Target: a flavodoxin domain-containing protein from Eubacteriales (possibly a single domain of it): MSTLILYSTKSGASQECAELLANKITDCVVCDIKNSTLKIESFDTIIIGSGVRMGKLYKPVISFIRENTTLLLSKQFAIYLCNAYPNTFQKVIEKNIPQELIKHSICIKSFGGKPPFTSPQNSDWIMKVNIDTFVNEVTHIV

Starting binder: GLEHDPDKGNGEFDRIEEDEDGNLWKVFRFITKKGREFDVSVSSSLAPMPENIDPQALIDYVFADPEDEDEEELEYAGIRARRL

This is the structural model for those sequences.
């Protein structure tokens, strides 16, 4: 089973999480969504990762979802967010992701995030339990 | 401290306000390159609470999309921007 992870990042958080996922998922390719010339049709599973800014997923992710909804509905699909404000998780999901794709998704999780305008930041921002649960759901599709 | 950049808006700490629920807001005044004035605020209820708010980083975060300065109001979690 081949897996493609497409991420969009400003702070590096979504890329770091993509690499953690790829270390736990066999047959996995990671690519920045803006540089993706990959033929996503050739992968069995598509994972999209994005940071969150003022309640929005990053524009490259929004555009990719809009342009590829039909194809994503034909694939095994999951999304993760790097969201520094976890109480906003559900509202961000409902605002940014088409309902049919939410229902189709194997898993949607927040992995935590880096606050964007403070220093110093707590280096322990990753929600590791959510990463482990996400990997289990994506790799144990029954 | 806010670094001066003539091609970017400047923001600086202005005041602390209290809302109806007793939350404190750190209010920063921001003037965009187009001359629009905003109060940009961060709530004491924001989790995780920022200890050292960099005003330029806050403004860059809130207004990363230039069309957002055309709005009267932006709000997300404990972050607000209101055009004056």
């Amino acid at each position: 089973m081949s897996t493609l992870i497409l991420y969009s990042t400003k702070s590096g958080a979504s890329q770091e999480c993509a690499e953690l996922l790829a270390n736990k998922i066999t047959d996995c390719v990671v690519c920045d969504i803006k540089n993706s010339t990959l033929k996503i049709e050739s992968f069995d599973t598509i994972i999209i990762g994005s940071g969150v800014r003022m309640g929005k997923l990053y524009k490259p992710v929004i555009s990719f979802i809009r342009e590829n909804t039909t194809l994503l509905l034909s694939k095994q699909f999951a999304i993760y967010l790097c969201n520094a404000y976890p109480n906003t998780f559900q509202k961000v999901i409902e605002k940014n992701i088409p309902q049919e794709l939410i229902k189709h998704s194997i898993c949607i999780k927040s992995f935590g995030g880096k606050p964007p305008f403070t220093s110093p930041q707590n280096s322990d921002w990753i929600m590791k339990v959510n990463i482990d649960t996400f990997v289990n759901e994506v790799t144990h599709i029954v | 401290g806010l670094e001066h950049d003539p091609d970017k808006g400047n923001g600086e700490f202005d005041r602390i306000e209290e809302d109806e629920d007793g939350n404190l807001w750190k209010v920063f005044r921001f003037i965009t390159k187009k001359g629009r004035e905003f109060d940009v605020s961060v709530s004491s209820s924001l989790a995780p609470m920022p200890e050292n708010i960099d005003p330029q980083a806050l403004i860059d975060y809130v207004f990363a999309d230039p069309e957002d300065e055309d709005e009267e109001e932006l709000e997300y979690a404990g972050i607000r921007a209101r055009r004056l």

All structures and binding outcomes here are computed, not measured.

## Variant 1

Problem: Are the binder mutations D65N and E67Q harmful or helpful to the complex?

Solution: Very harmful, by prediction, so the starting binder remains the reference, the best design so far. Loop residue D65 and helix 2 residue E67 both form salt bridges with target K59, which neutral amides cannot do. Losing both charges may matter, but the variant has no reliable pose to inspect.

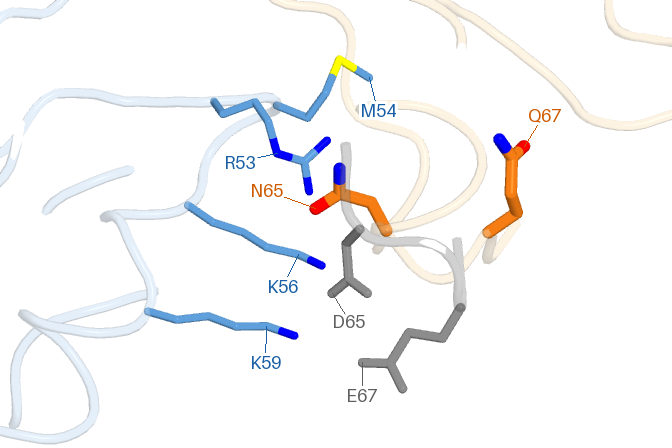
D65N and E67Q laid onto the reference pose near target R53, M54, K56 and K59, with old side chains gray, new ones orange and target residues blue. Dashes in these pictures mark polar contacts in a single prediction; a bond that most other predictions lack is treated as absent in the text.

## Variant 2

Problem: Should E37Q with F38W be considered a gain-of-binding variant?

Solution: Yes, it gains predicted binding and becomes the reference. Neither strand 3 position holds a steady target contact before or after, so direct contacts do not explain the gain.

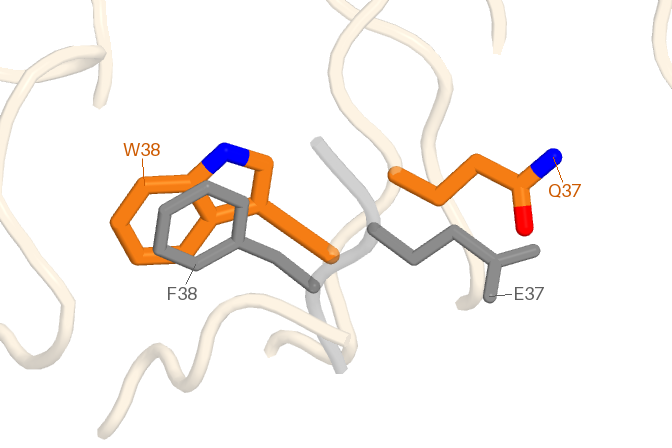
E37Q and F38W, with no target residue close enough to draw.

## Variant 3

Problem: Suppose S44A were present. Would this become a poorer binder?

Solution: Yes, a predicted poorer one, and S44 stays. Neither side chain at this loop position steadily contacts the target. Elsewhere, binder Y61, V62 and D68 lose polar links to target R53, so any effect is presumably indirect.

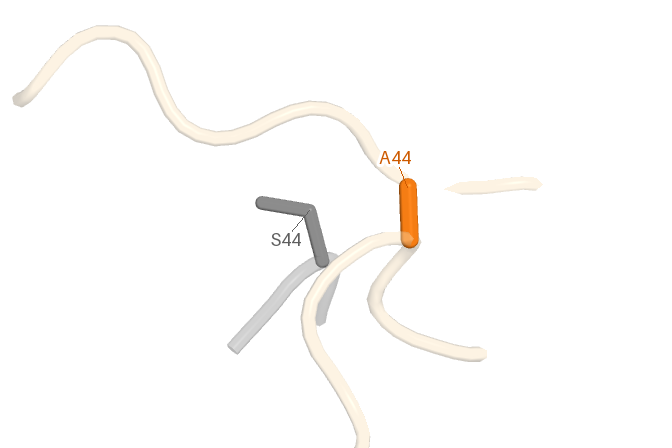
S44A, with no target residue within drawing range.

## Variant 4

Problem: Are H4Y, N10Q and K26Y together harmful or helpful?

Solution: Very helpful in the prediction, and all three enter the reference. They sit in a loop, strand 1 and strand 2, without steady target contacts before or after. Binder N52 gains hydrogen bonds to target S119, while binder I53 loosens from target F117. The cause is unclear, and no single mutation can be credited.

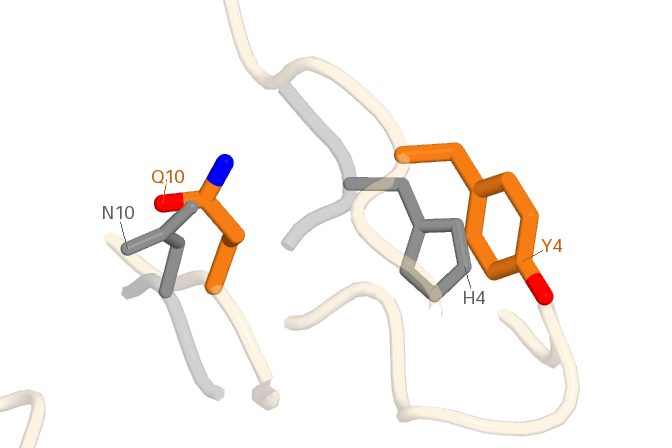
H4Y and N10Q, with no target residue near enough to show.

## Variant 5

Problem: Does A64D count as a gain-of-binding variant?

Solution: Yes, it gains computed binding and joins the reference. In helix 1, alanine only rests against target R53, whereas aspartate packs against and forms salt bridges with both target K10 and R53. Matching these positive charges probably drives the gain. The links to R53 that S44A lost also disappear here, so they are not indispensable.

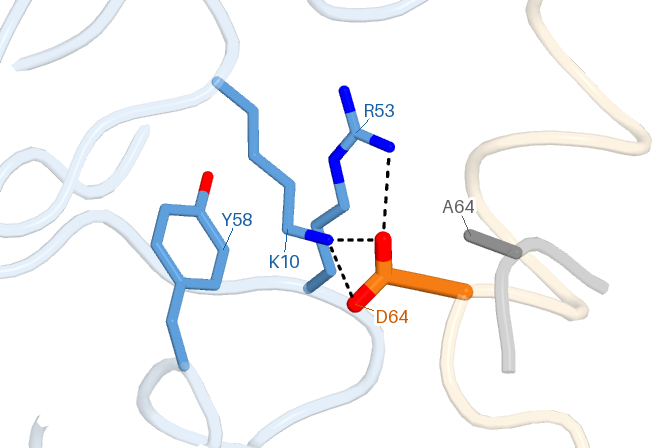
A64D beside target K10, R53 and Y58.

## Variant 6

Problem: Suppose D65Y were present. Would binding become poorer?

Solution: No, it is predicted to be about as good as before, and the reference keeps D65. This loop aspartate now forms salt bridges with target K56 and K59. Tyrosine instead lies against both lysines and hydrogen-bonds to the target L57 backbone, which may offset the lost charge.

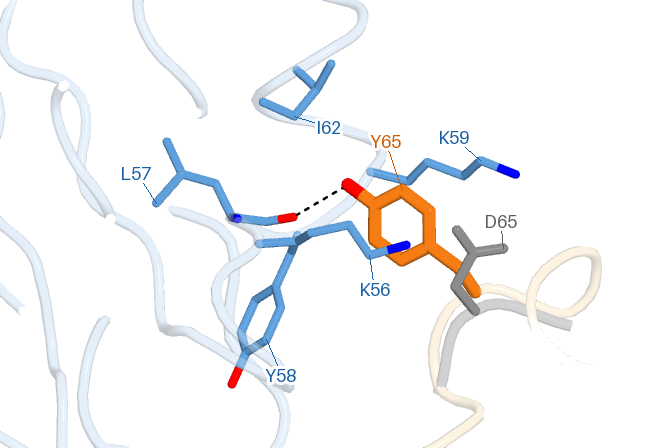
D65Y near target K56, L57 and K59.

## Variant 7

Problem: Is the combination E51N, D64P and I79V harmful or helpful?

Solution: Harmful, as modelled, so it is dropped. Loop position 51 still only grazes target S119, and position 79 in strand 5 still packs against target M54 and F117. Proline at 64 keeps contact with target K10 and R53 but forfeits the salt bridges, and binder D65 loses its own too. Lost charge pairing is a plausible cause, though it is not isolated.

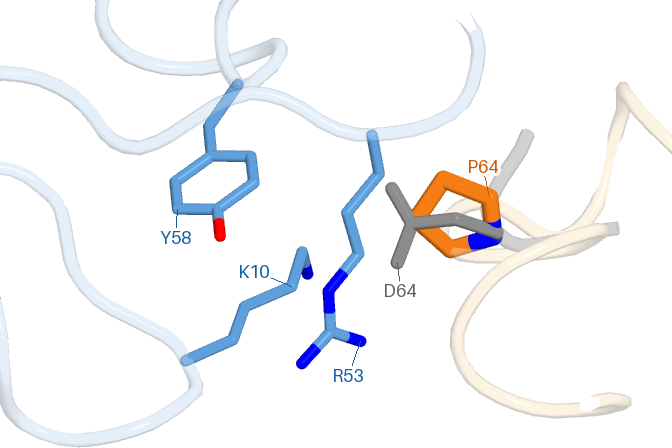
D64P beside target K10, R53 and Y58.

## Variant 8

Problem: Should A57E be considered a gain-of-binding variant?

Solution: No, it loses predicted binding, and A57 is retained. This helix 1 alanine sits against target F117, and glutamate reaches target P116 as well. Despite the added contact, a large charged side chain probably fits poorly beside these nonpolar rings.

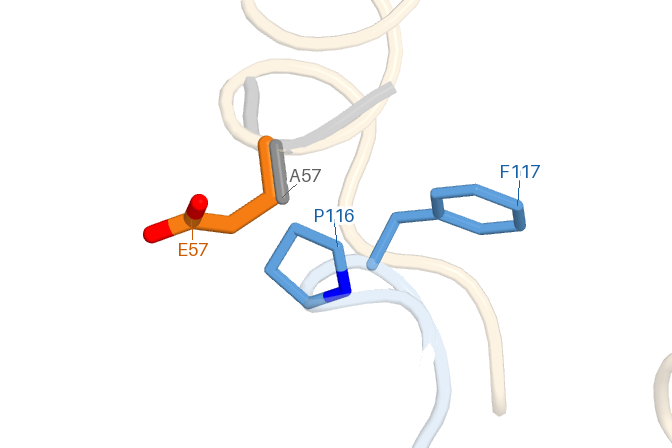
A57E next to target P116 and F117.

## Variant 9

Problem: Suppose L58Y, D65E and E75Y were present. Would the binder be poorer?

Solution: Yes, far poorer by prediction, and the reference stands. Helix 1 position 58 still packs against target F117, though with a bulkier, more polar group. The longer acid at 65 loses the salt bridges to target K56 and K59, and strand 4 position 75 loses its faint contact with target M54. Charge alone seems insufficient at 65, but the mutations' shares cannot be separated.

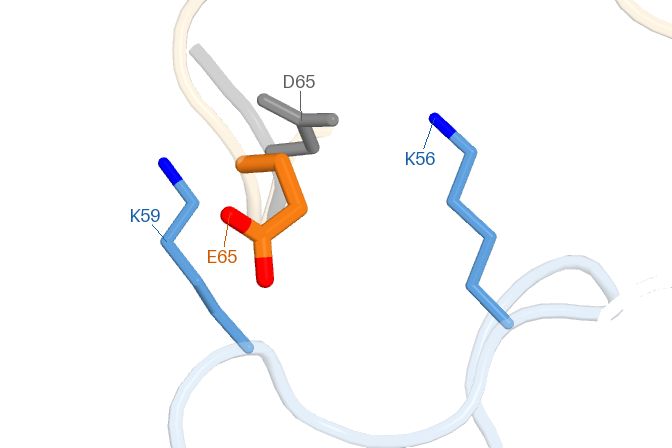
D65E near target K56 and K59.

## Variant 10

Problem: Are I53F, D60W and Y61D harmful or helpful to the complex?

Solution: Strongly harmful in the model, and none is kept. Binder Y61, in helix 1, packs against target R53, M54, P116 and F117 and hydrogen-bonds to the M54 backbone. Aspartate makes other hydrogen bonds but packs only against F117. Two marginal positions engage more: binder F53, in a loop, meets target F117, and the backbone of binder W60, in helix 1, bonds to target R53. Yet the pose shifts and binder N52 loses its bonds to target S119. Removing the tyrosine ring is a likely contributor.

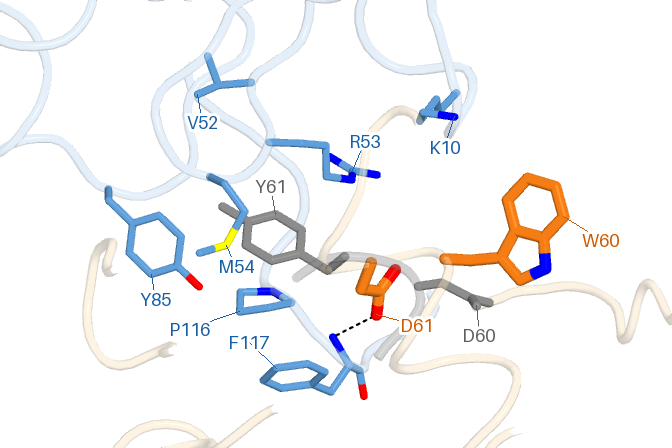
Y61D and D60W near target R53, M54, P116 and F117.

## Variant 11

Problem: Is Y76S a gain-of-binding variant?

Solution: No, predicted binding falls sharply, and Y76 stays. From strand 4, this tyrosine covers target M54, G55, Y85, T88 and V92 and hydrogen-bonds to target N83 and T88. Serine retains only the M54 contact and adds a bond to the G55 backbone. A hydroxyl without the ring apparently cannot fill the site or reach the same partners.

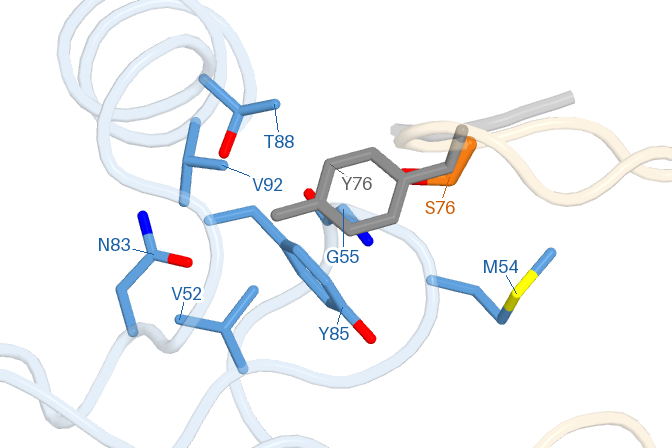
Y76S among target M54, G55, N83, Y85, T88 and V92.

## Variant 12

Problem: With L46T and Y61N present, would this become a poorer binder?

Solution: Yes, a much poorer one in the prediction, so both are discarded. Loop residue L46 packs against target Y85, which threonine hardly reaches. Asparagine at 61 gains a backbone hydrogen bond to target R53 but packs only against target P116. Both mutations remove nonpolar surface, and either could contribute.

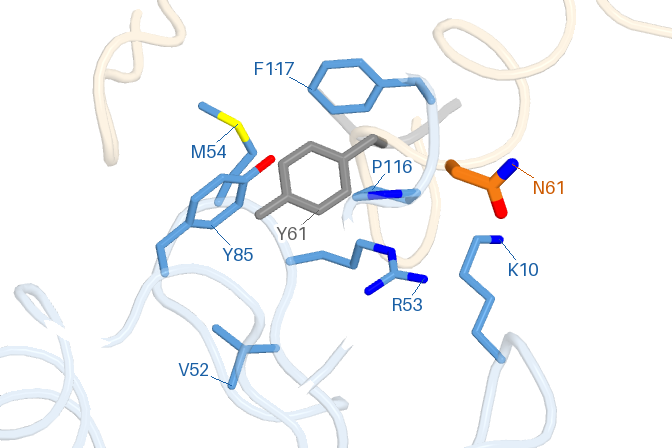
Y61N near target R53, M54, P116 and F117.

## Variant 13

Problem: Are V42M, D54Y and Y76M harmful or helpful?

Solution: Their predicted harm is large, and the reference is unchanged. Strand 3 position 42 still contacts target F117. Loop position 54 keeps its backbone bond to F117 and adds packing against target F117, T118 and S119. Methionine at 76 reaches target K91 but loses target Y85, V92 and the hydrogen bonds to N83 and T88. Hydrophobic bulk alone may not replace tyrosine, although the other mutations cloud the comparison.

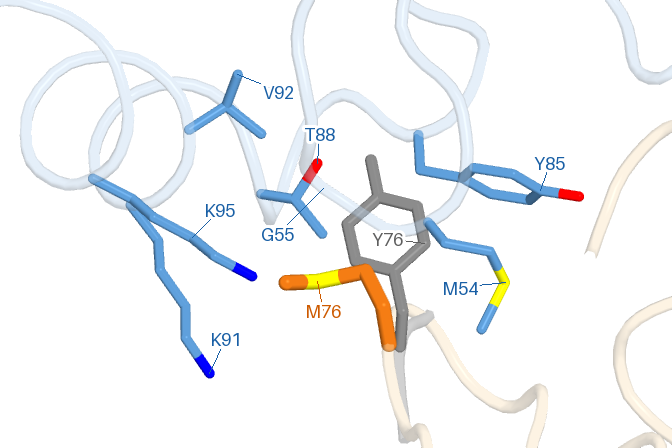
Y76M near target M54, G55, Y85, T88 and K91.

## Variant 14

Problem: Should A57I with Y61H be considered a gain-of-binding variant?

Solution: No, it loses much of its modelled binding and is set aside. Isoleucine at 57 extends from target F117 to P116, as glutamate did. Histidine at 61 keeps those two partners but loses target R53 and M54, including the hydrogen bond. The ring may be too short, position 57 may be crowded, or both.

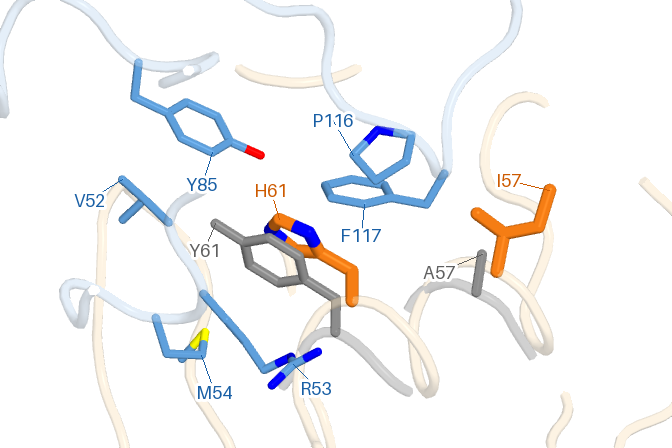
Y61H and A57I near target R53, M54, P116 and F117.

## Variant 15

Problem: Suppose N52E, D65E and E67A were present. Would binding become poorer?

Solution: Yes, it is expected to weaken, so none carries forward. Loop position 52 keeps its backbone-to-backbone bond with target S119 but loses its other hydrogen bonds there. Glutamate at 65 pairs with target K10 instead of K56 and K59, and alanine at 67 gives up a marginal K59 contact. Any of these changes could contribute.

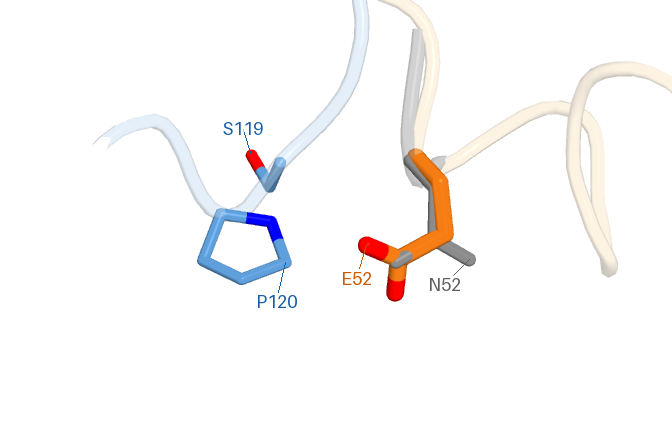
N52E beside target S119 and P120.

## Variant 16

Problem: Are I53L, D54T and Y76R harmful or helpful to the complex?

Solution: Severely harmful, as computed, and the reference holds. In the reference, binder I53 grazes target F117 and T118, binder D54 bonds to F117 through the backbone, and binder Y76 fills the site around target T88. The variant has no dependable pose, so its contacts are unknown. Given Y76S, losing the tyrosine is a reasonable suspect.

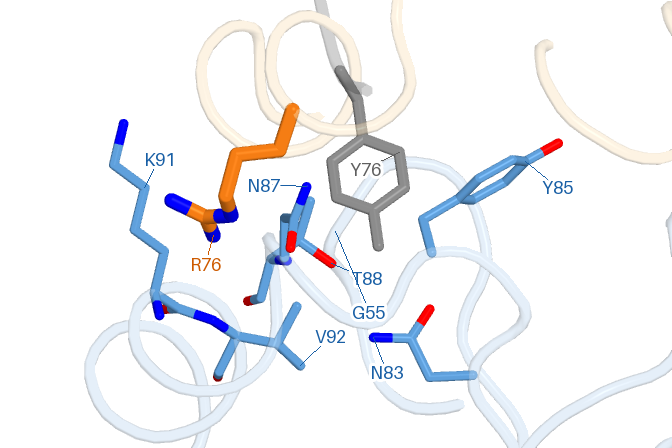
Y76R laid onto the reference pose near target N83, Y85, T88 and K91.

## What the predictions favor

Variant 5 is the best overall, carrying H4Y, N10Q, K26Y, E37Q, F38W and A64D. Its interface is confidently modelled, and its predicted binding far exceeds the starting binder's.

Final binder: GLEYDPDKGQGEFDRIEEDEDGNLWYVFRFITKKGRQWDVSVSSSLAPMPENIDPQALIDYVFDDPEDEDEEELEYAGIRARRL

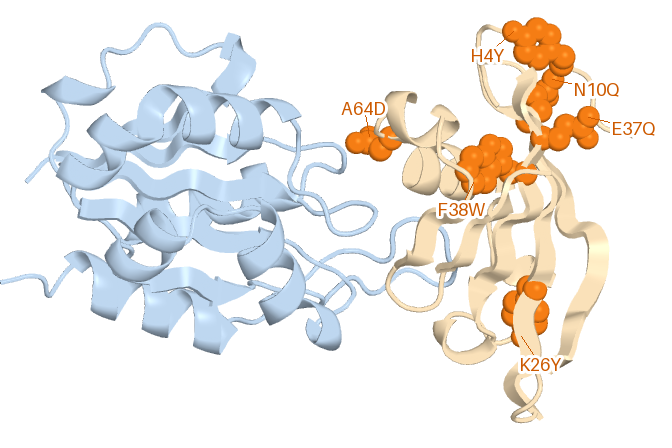
The final complex, with the target pale blue, the binder pale orange and side chains that differ from the start as orange spheres.

The predictions favor tyrosines at binder positions 61 and 76, each combining broad packing with hydrogen bonding. Y61 spans target R53, M54, P116 and F117, while Y76 lies among target M54, Y85 and T88. Every variant replacing either fares far worse, though only Y76S tests this alone.

Around them, nonpolar binder residues V42, A57, L58 and I79 surround target F117, and L46 and A77 meet target Y85. Binder N52 and D54 hydrogen-bond to target S119 and F117. Acids suit the target's basic patch, with binder D64 facing K10 and R53, and D65 and D68 near K56. Position 65 also tolerates tyrosine.

Changes to avoid include glutamate at 57, alanine at 44 and neutralizing 65 and 67 together. Lengthening D65 to glutamate is suspect, though tested only in combination. Positions without target contacts also deserve exploring, since the largest predicted gain comes from them.